User: The target is the carrier domain of the nonribosomal peptide synthetase tcpP from Claviceps purpurea.

Target sequence: ATADTKLSALMNTMSEALTIPAQMIRPELSFTDVGGNSLLAIKMLSALRQKGLSLSMSSLFLLPTISEISNHIIEFD

Starting nanobody, numbered sequentially along the chain: EVQLVESGGGLVQPGGSLTLSCAASGSVPRIIIMAWYRQAPGKKRELVAGIFRSGSTYYMDSVKGRFTISRDNAKNSVYLQMNSLRAEDTAVYYCAAIARDSEDQLPFYLYWGQGTLVTVSS

This is the structural model for those sequences.
Amino acid sequence: ATADTKLSALMNTMSEALTIPAQMIRPELSFTDVGGNSLLAIKMLSALRQKGLSLSMSSLFLLPTISEISNHIIEFD
Amino acid sequence: EVQLVESGGGLVQPGGSLTLSCAASGSVPRIIIMAWYRQAPGKKRELVAGIFRSGSTYYMDSVKGRFTISRDNAKNSVYLQMNSLRAEDTAVYYCAAIARDSEDQLPFYLYWGQGTLVTVSS
């Protein structure tokens, strides 16, 4: 998938899994900016896996933006 | 359980200003997002502005630069400063909150206020 596809998948998953209005999720925000925590991270990673996408826990918390986090998503098939 | 009470609506001339306020009361869980929506007659409800507990904000394009959202996490209150008001801003404005029972608990809950009317005379 392209970089835009990974970003869109991450943002959609955040909206669905964390109950965030889609318009409020912006690429420059961090996971913690949108209210993310350890429990929600587990839910996020599980939801991504259901879509065939892998991401580390450390990427969610250590990278400064959703855009940068999306660059670390790995597709598996 | 949680009540959202809006205030500050009213009649104002074009170019005028209003400040909307919304306070959450009752057994108030941890509120992650507070937001303002509006609905004009015959139109769908639209998200006007929102603010995360972290302070990060969102504004719809037509209100950027004119509206400012802020929150007081200790009071579970959100404010919308509306400047340079236009006729198209006429609507019922609704406060909304997205919250959870505790910091680590699911599910999230969505709460709505009853609405406050803003009329901008043309």

The structures and binding effects discussed here come from computation, not measurement.

What does p.Ile32Asn do in the binder?

Advisor: Ile32, in CDR1, only grazes target Val34 and Gly35. Predicted binding is greatly improved. Asn32 hydrogen-bonds to the backbone of target Val34, suggesting that a small amide suits this loop better than a hydrocarbon. This mutant becomes the parent sequence.

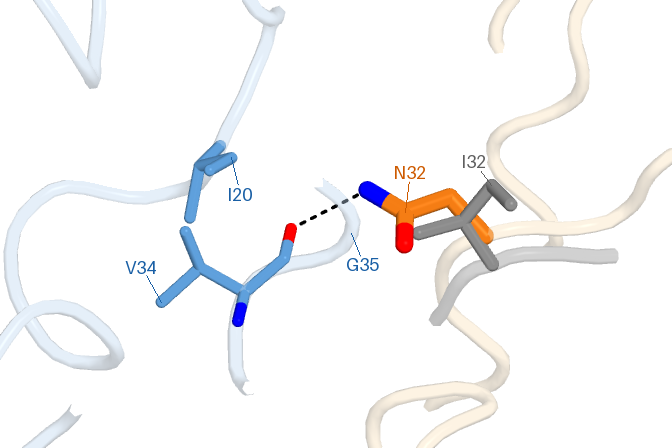
Binder p.Ile32Asn with target Ile20, Val34 and Gly35, showing the old side chain in gray, the new one in orange and target residues in blue. The close-ups each come from a single predicted structure, whose polar contacts are dashed; some don't hold up in repeat predictions, and the text doesn't count them.

User: What about p.Phe52Trp in CDR2?

Advisor: Phe52 rests against target Ile20, Met24 and Val34. The mutant is far inferior to the parent sequence by the score. It cannot be placed reliably on the target, so its contacts are unknown, but the larger ring may not fit this hydrophobic patch.

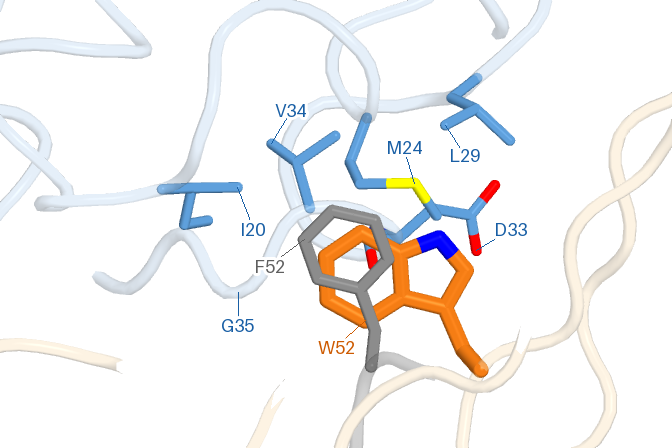
Binder p.Phe52Trp with target residues including Ile20, Met24 and Val34.

User: And p.Ser56Arg with p.Gln105Leu?

Advisor: Ser56 in CDR2 brushes target Leu29 and Asp33, while Gln105 in CDR3 has no consistent partner. Predicted binding is stronger, and both substitutions are kept. Arg56 lies against target Leu29 and forms a salt bridge with Asp33, and Leu105 meets target Leu39. Charge pairing, hydrophobic burial or both could account for the gain.

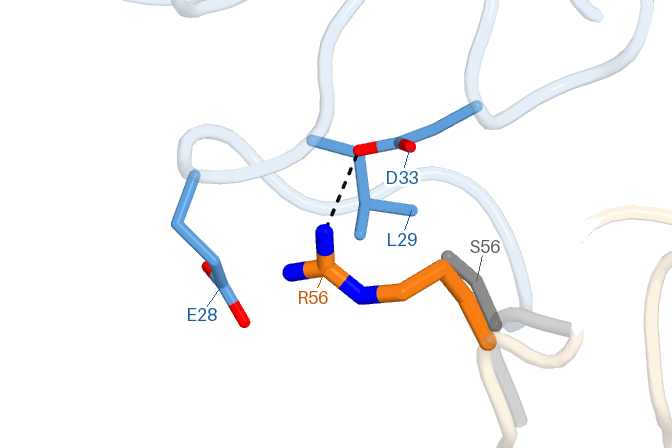
Binder p.Ser56Arg with target Glu28, Leu29 and Asp33.

User: How do p.Phe108Leu and p.Leu110Thr fare together in CDR3?

Advisor: Phe108 contacts target Leu18, Thr19 and Leu40, whereas Leu110 makes no lasting contact. The pair outperforms the parent sequence in silico and is carried forward. Leu108 retains target Leu18 and Thr19, Thr110 skims Thr19, and binder Arg56 now lies near the similarly charged target Arg26. These contacts do not readily explain the improvement.

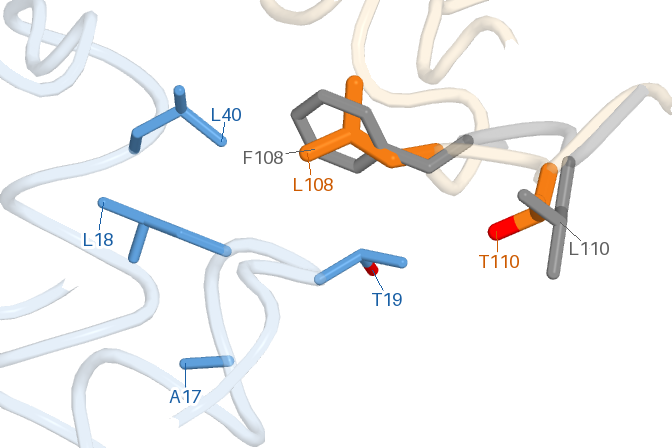
Binder p.Phe108Leu and p.Leu110Thr with target Ala17, Leu18, Thr19 and Leu40.

User: What happens with p.Arg56Leu?

Advisor: Arg56 touches target Leu29 and pairs with Asp33, close to Arg26. Predicted binding is reduced. Leu56 still meets target Asp33 but cannot form a salt bridge, and binder Ser54 loses its packing and hydrogen bond to that residue. These losses probably outweigh any relief from charge repulsion.

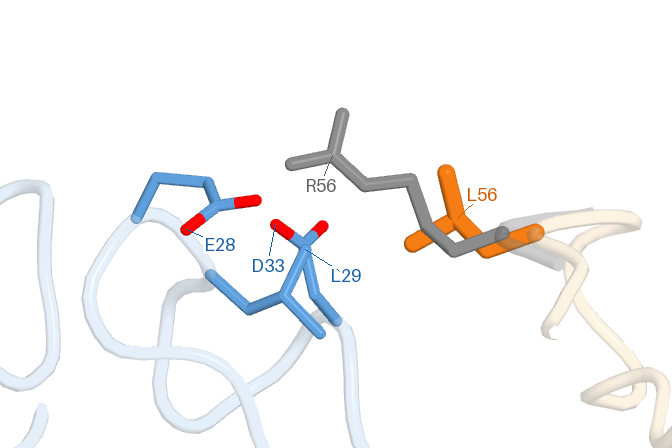
Binder p.Arg56Leu with target Glu28, Leu29 and Asp33.

User: And p.Arg56Trp?

Advisor: This replaces the same arginine, with its contacts to target Leu29 and Asp33. The mutant underperforms in silico. Trp56 touches both residues and hydrogen-bonds to Asp33, but this neutral interaction seems not to make up for the salt bridge.

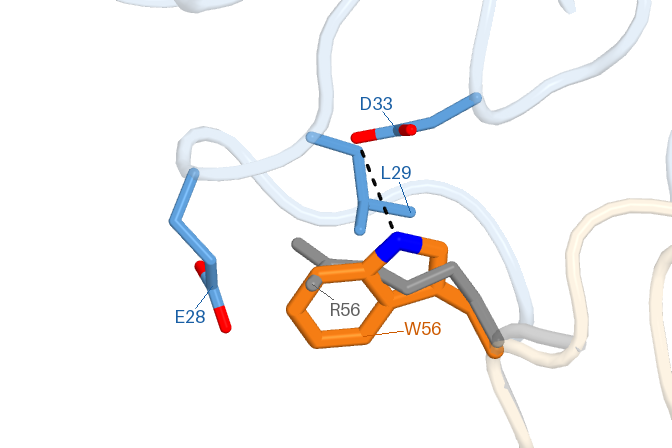
Binder p.Arg56Trp with target Glu28, Leu29 and Asp33.

User: What does p.Asn32Phe do?

Advisor: Asn32 hydrogen-bonds to the backbone of target Val34. The mutant is expected to be a much weaker binder. Phe32 sits against target Gly35 without that bond. Binder Phe52 gains target Leu29, but Ser54 lets go of target Asp33, and Ile98 of target Thr19. The ring probably both removes a polar anchor and disturbs the surrounding fit.

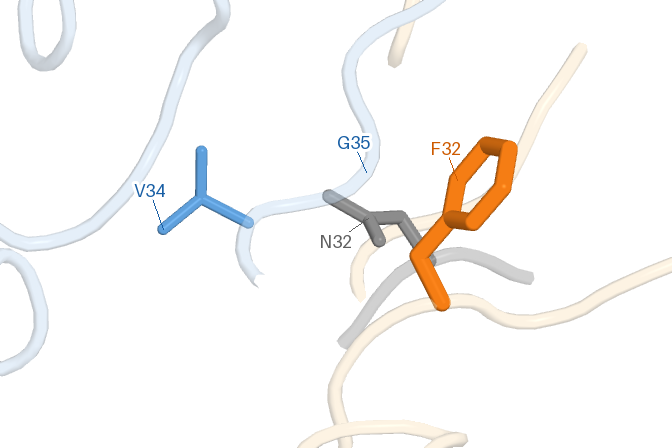
Binder p.Asn32Phe with target Val34 and Gly35.

User: How about p.Arg56Tyr with p.Glu103Arg?

Advisor: Arg56 engages target Leu29 and Asp33, while Glu103 in CDR3 just reaches target Leu39. Predicted binding is essentially unchanged, so the parent sequence stays. Tyr56 rests on target Leu29, Arg103 finds no steady partner, and binder Leu106 gains target Leu39. The salt bridge thus appears dispensable in this combination, perhaps because other packing compensates.

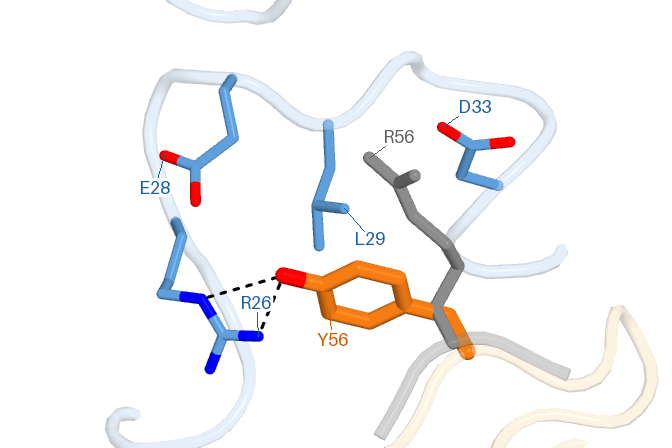
Binder p.Arg56Tyr with target Arg26, Glu28, Leu29 and Asp33.

User: What about p.Phe52Tyr with p.Tyr58Arg, both in CDR2?

Advisor: Phe52 covers target Ile20, Met24 and Val34, and Tyr58 lies against target Gln23 and Met24. Predicted binding is far weaker. No trustworthy pose emerges. Altering both rings around target Met24 may disrupt the packing there, though neither substitution can be singled out.

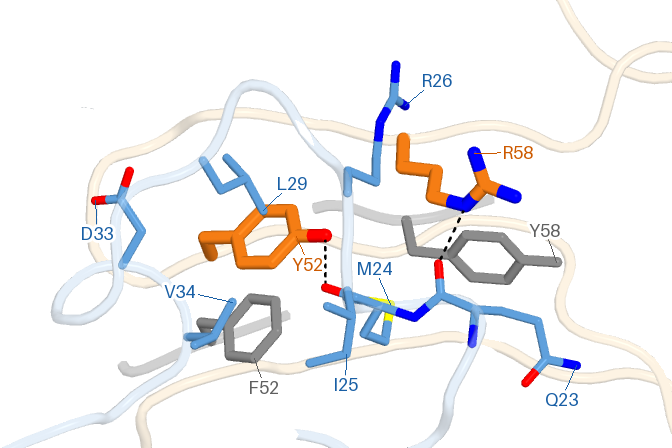
Binder p.Phe52Tyr and p.Tyr58Arg with target residues including Gln23, Met24, Arg26 and Val34.

User: And p.Asn32Glu?

Advisor: Asn32 supplies the hydrogen bond to the backbone of target Val34. This mutant is inferior by the score. Glu32 touches target Gly35, but the bond is gone. A likely reason is that the site needs a hydrogen-bond donor, which asparagine has and charged glutamate, isoleucine and phenylalanine side chains lack.

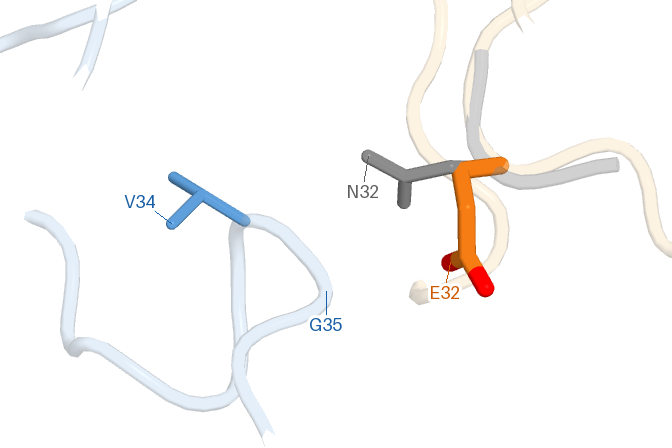
Binder p.Asn32Glu with target Val34 and Gly35.

User: What comes of p.Ile51Tyr with p.Glu103Tyr?

Advisor: Ile51 in CDR2 lightly touches target Met24, as Glu103 does target Leu39. Predicted binding is sharply reduced. Neither tyrosine makes a stable contact, and the binder shifts. Its Ile33 gains target Val34, and its Ala35 and Tyr37 reach target Met24. However, binder Asn32 loses its hydrogen bond, and Ile33 and Phe52 leave target Ile20. The shift seems to cost more than the new contacts repay.

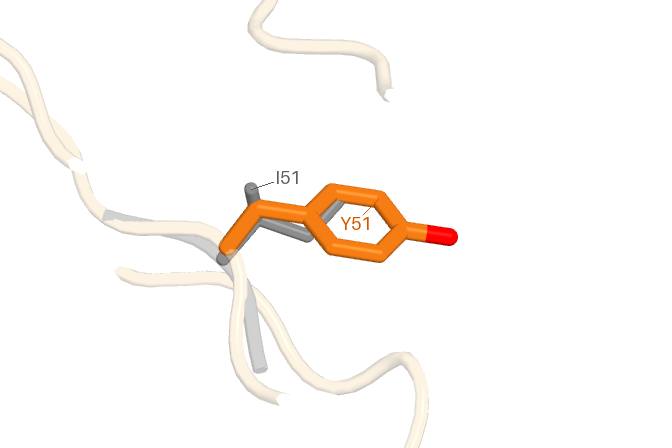
Binder p.Ile51Tyr, with the old binder laid onto the new pose and no target residue near enough to draw.

User: What does p.Tyr58Arg do alone?

Advisor: Tyr58 leans on target Gln23 and Met24. The mutant underperforms in silico by a wide margin. Arg58 keeps both contacts and hydrogen-bonds to the Gln23 backbone, but it also presses against target Arg26. Binder Arg56 is no longer near that arginine, and binder Thr57 loses its backbone hydrogen bond to it. Charge repulsion, the lost bond and the missing ring may all contribute.

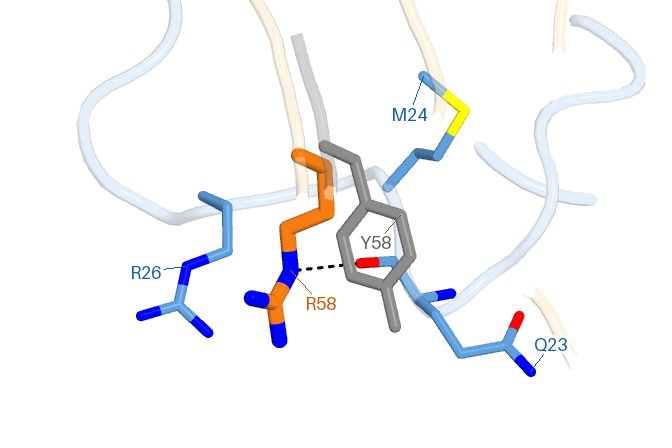
Binder p.Tyr58Arg with target Gln23, Met24 and Arg26.

User: And p.Phe52Tyr with p.Tyr58Ser?

Advisor: Both original rings contact target Met24, with Phe52 also on target Ile20 and Val34, and Tyr58 on target Gln23. The mutant is far inferior by the score. Tyr52 and Ser58 hydrogen-bond to the target backbone at Met24 and Gln23, respectively. Yet Tyr52 trades target Ile20 for Leu29, binder Ser54 loses target Asp33, and Ile98 loses target Thr19. The added bonds apparently cannot replace the original fit.

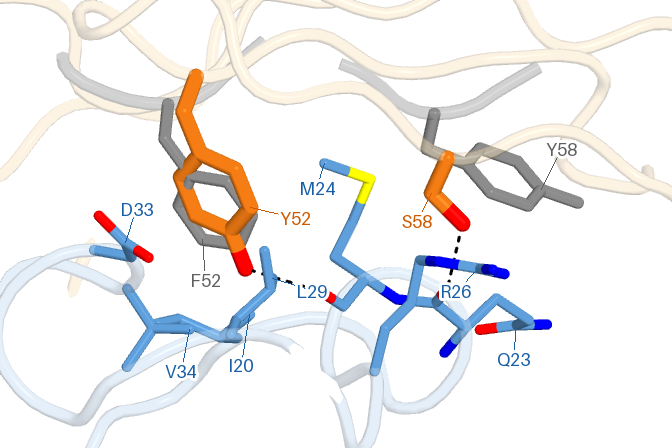
Binder p.Phe52Tyr and p.Tyr58Ser with target residues including Ile20, Gln23, Met24 and Leu29.

User: How does p.Ile33Trp fare with p.Tyr58Arg?

Advisor: Ile33 in CDR1 nestles against target Ile20 and Met24, and Tyr58 against target Gln23 and Met24. This is expected to be a far weaker binder, and its placement is uncertain. Because p.Tyr58Arg is already very costly alone, the tryptophan's effect cannot be judged.

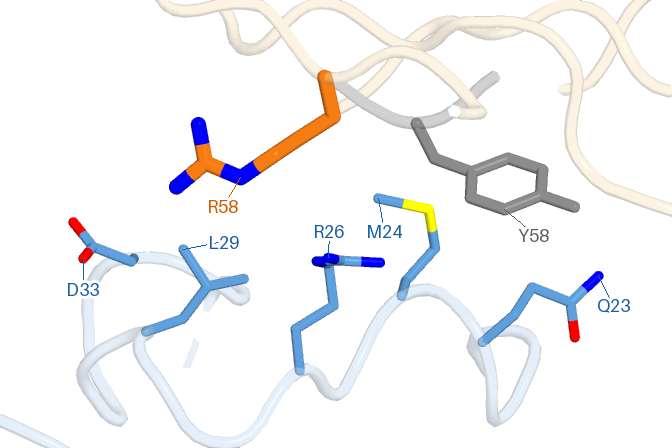
Binder p.Tyr58Arg with target residues including Gln23, Met24 and Arg26.

User: And p.Ile51Leu with p.Tyr58Arg?

Advisor: Ile51 has only a glancing contact with target Met24, while Tyr58 sits against it and target Gln23. Predicted binding is greatly reduced, with no dependable pose to inspect. The arginine could explain the drop, and the conservative leucine substitution does not rescue it.

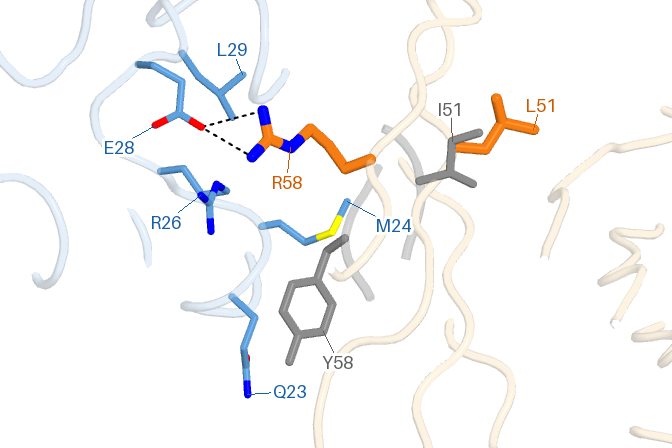
Binder p.Tyr58Arg and p.Ile51Leu with target residues including Gln23, Met24 and Arg26.

User: What about p.Arg100Leu in CDR3?

Advisor: Arg100 grazes target Asn37 and Leu40. The mutant is superior by the score and becomes the parent sequence. Leu100 settles against target Leu40, and binder Leu105 gains packing against target Lys43. A nonpolar side chain probably suits this leucine-bearing helix better than a charged one.

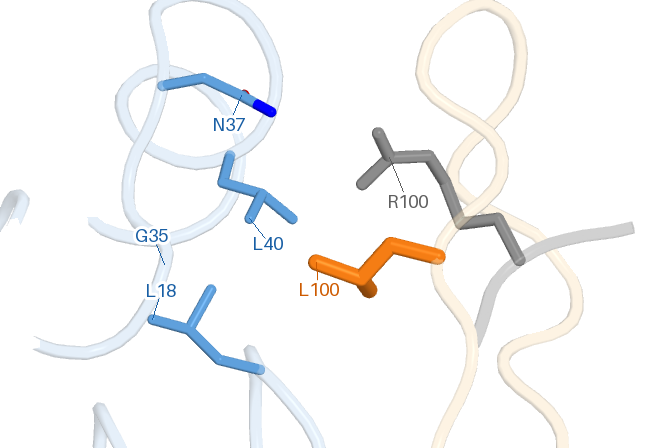
Binder p.Arg100Leu with target Leu18, Gly35, Asn37 and Leu40.

User: What happens with p.Ile33Tyr and p.Glu103Leu?

Advisor: Ile33 contacts target Ile20 and Met24, and Glu103 brushes target Leu39. Predicted binding is much weaker. The complex is too uncertain to assign contacts. Tyrosine may crowd the hydrophobic patch, but the two substitutions cannot be separated.

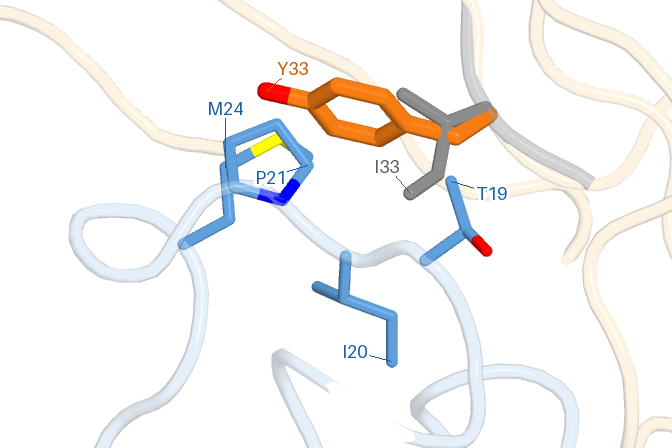
Binder p.Ile33Tyr, laid onto the parent sequence's pose, with target Thr19, Ile20, Pro21 and Met24.

User: And p.Ser54Gly with p.Arg56Ser in CDR2?

Advisor: Ser54 touches target Asp33 and hydrogen-bonds to its backbone, while Arg56 pairs with its charge and contacts target Leu29. The mutant underperforms in silico. Gly54 has no steady partner and Ser56 only skims Leu29, although binder Leu47 gains target Pro21. Losing the hold on target Asp33 is the likely cause.

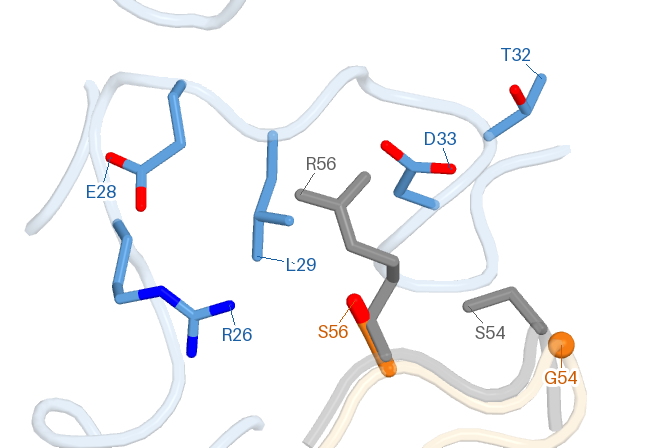
Binder p.Arg56Ser and p.Ser54Gly with target residues including Leu29, Thr32 and Asp33.

User: Which design is best overall, and what does this target want from a binder?

Advisor: The best carries p.Ile32Asn, p.Ser56Arg, p.Arg100Leu, p.Gln105Leu, p.Phe108Leu and p.Leu110Thr. Its interface is modelled with confidence, and its predicted binding is far stronger than the starting nanobody's.

Its sequence: EVQLVESGGGLVQPGGSLTLSCAASGSVPRINIMAWYRQAPGKKRELVAGIFRSGRTYYMDSVKGRFTISRDNAKNSVYLQMNSLRAEDTAVYYCAAIALDSEDLLPLYTYWGQGTLVTVSS

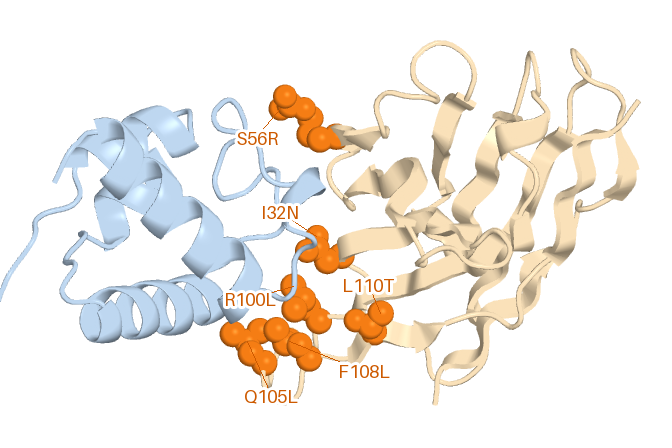
The whole final complex, with the target in pale blue, the binder in pale orange and side chains that differ from the start as orange spheres.

The predictions favor close-fitting hydrophobic contacts around target Ile20, Met24 and Val34, supplied by binder Ile33, Phe52 and Tyr58, with framework Leu47 alongside. At the target's Asp33–Val34 loop they favor polar partners: Asn32, the clearest single gain, and Ser54 for hydrogen bonds to the backbone, plus Arg56 for a salt bridge. Tyrosine at binder position 56 does about as well when paired with Arg103.

In CDR3, they favor Leu100 against target Leu40, Leu105 against target Leu39, Leu40 and Lys43, and Leu108 against target Leu18 and Thr19, although only the benefit of Leu100 is isolated.

They disfavor a bulky or acidic residue at binder position 32, tryptophan at 52, arginine at 58 beside target Arg26, and trimming 54 and 56 together. Large rings at binder positions 33 and 51 and tyrosine at 52 also look risky, though that evidence comes only from combined substitutions.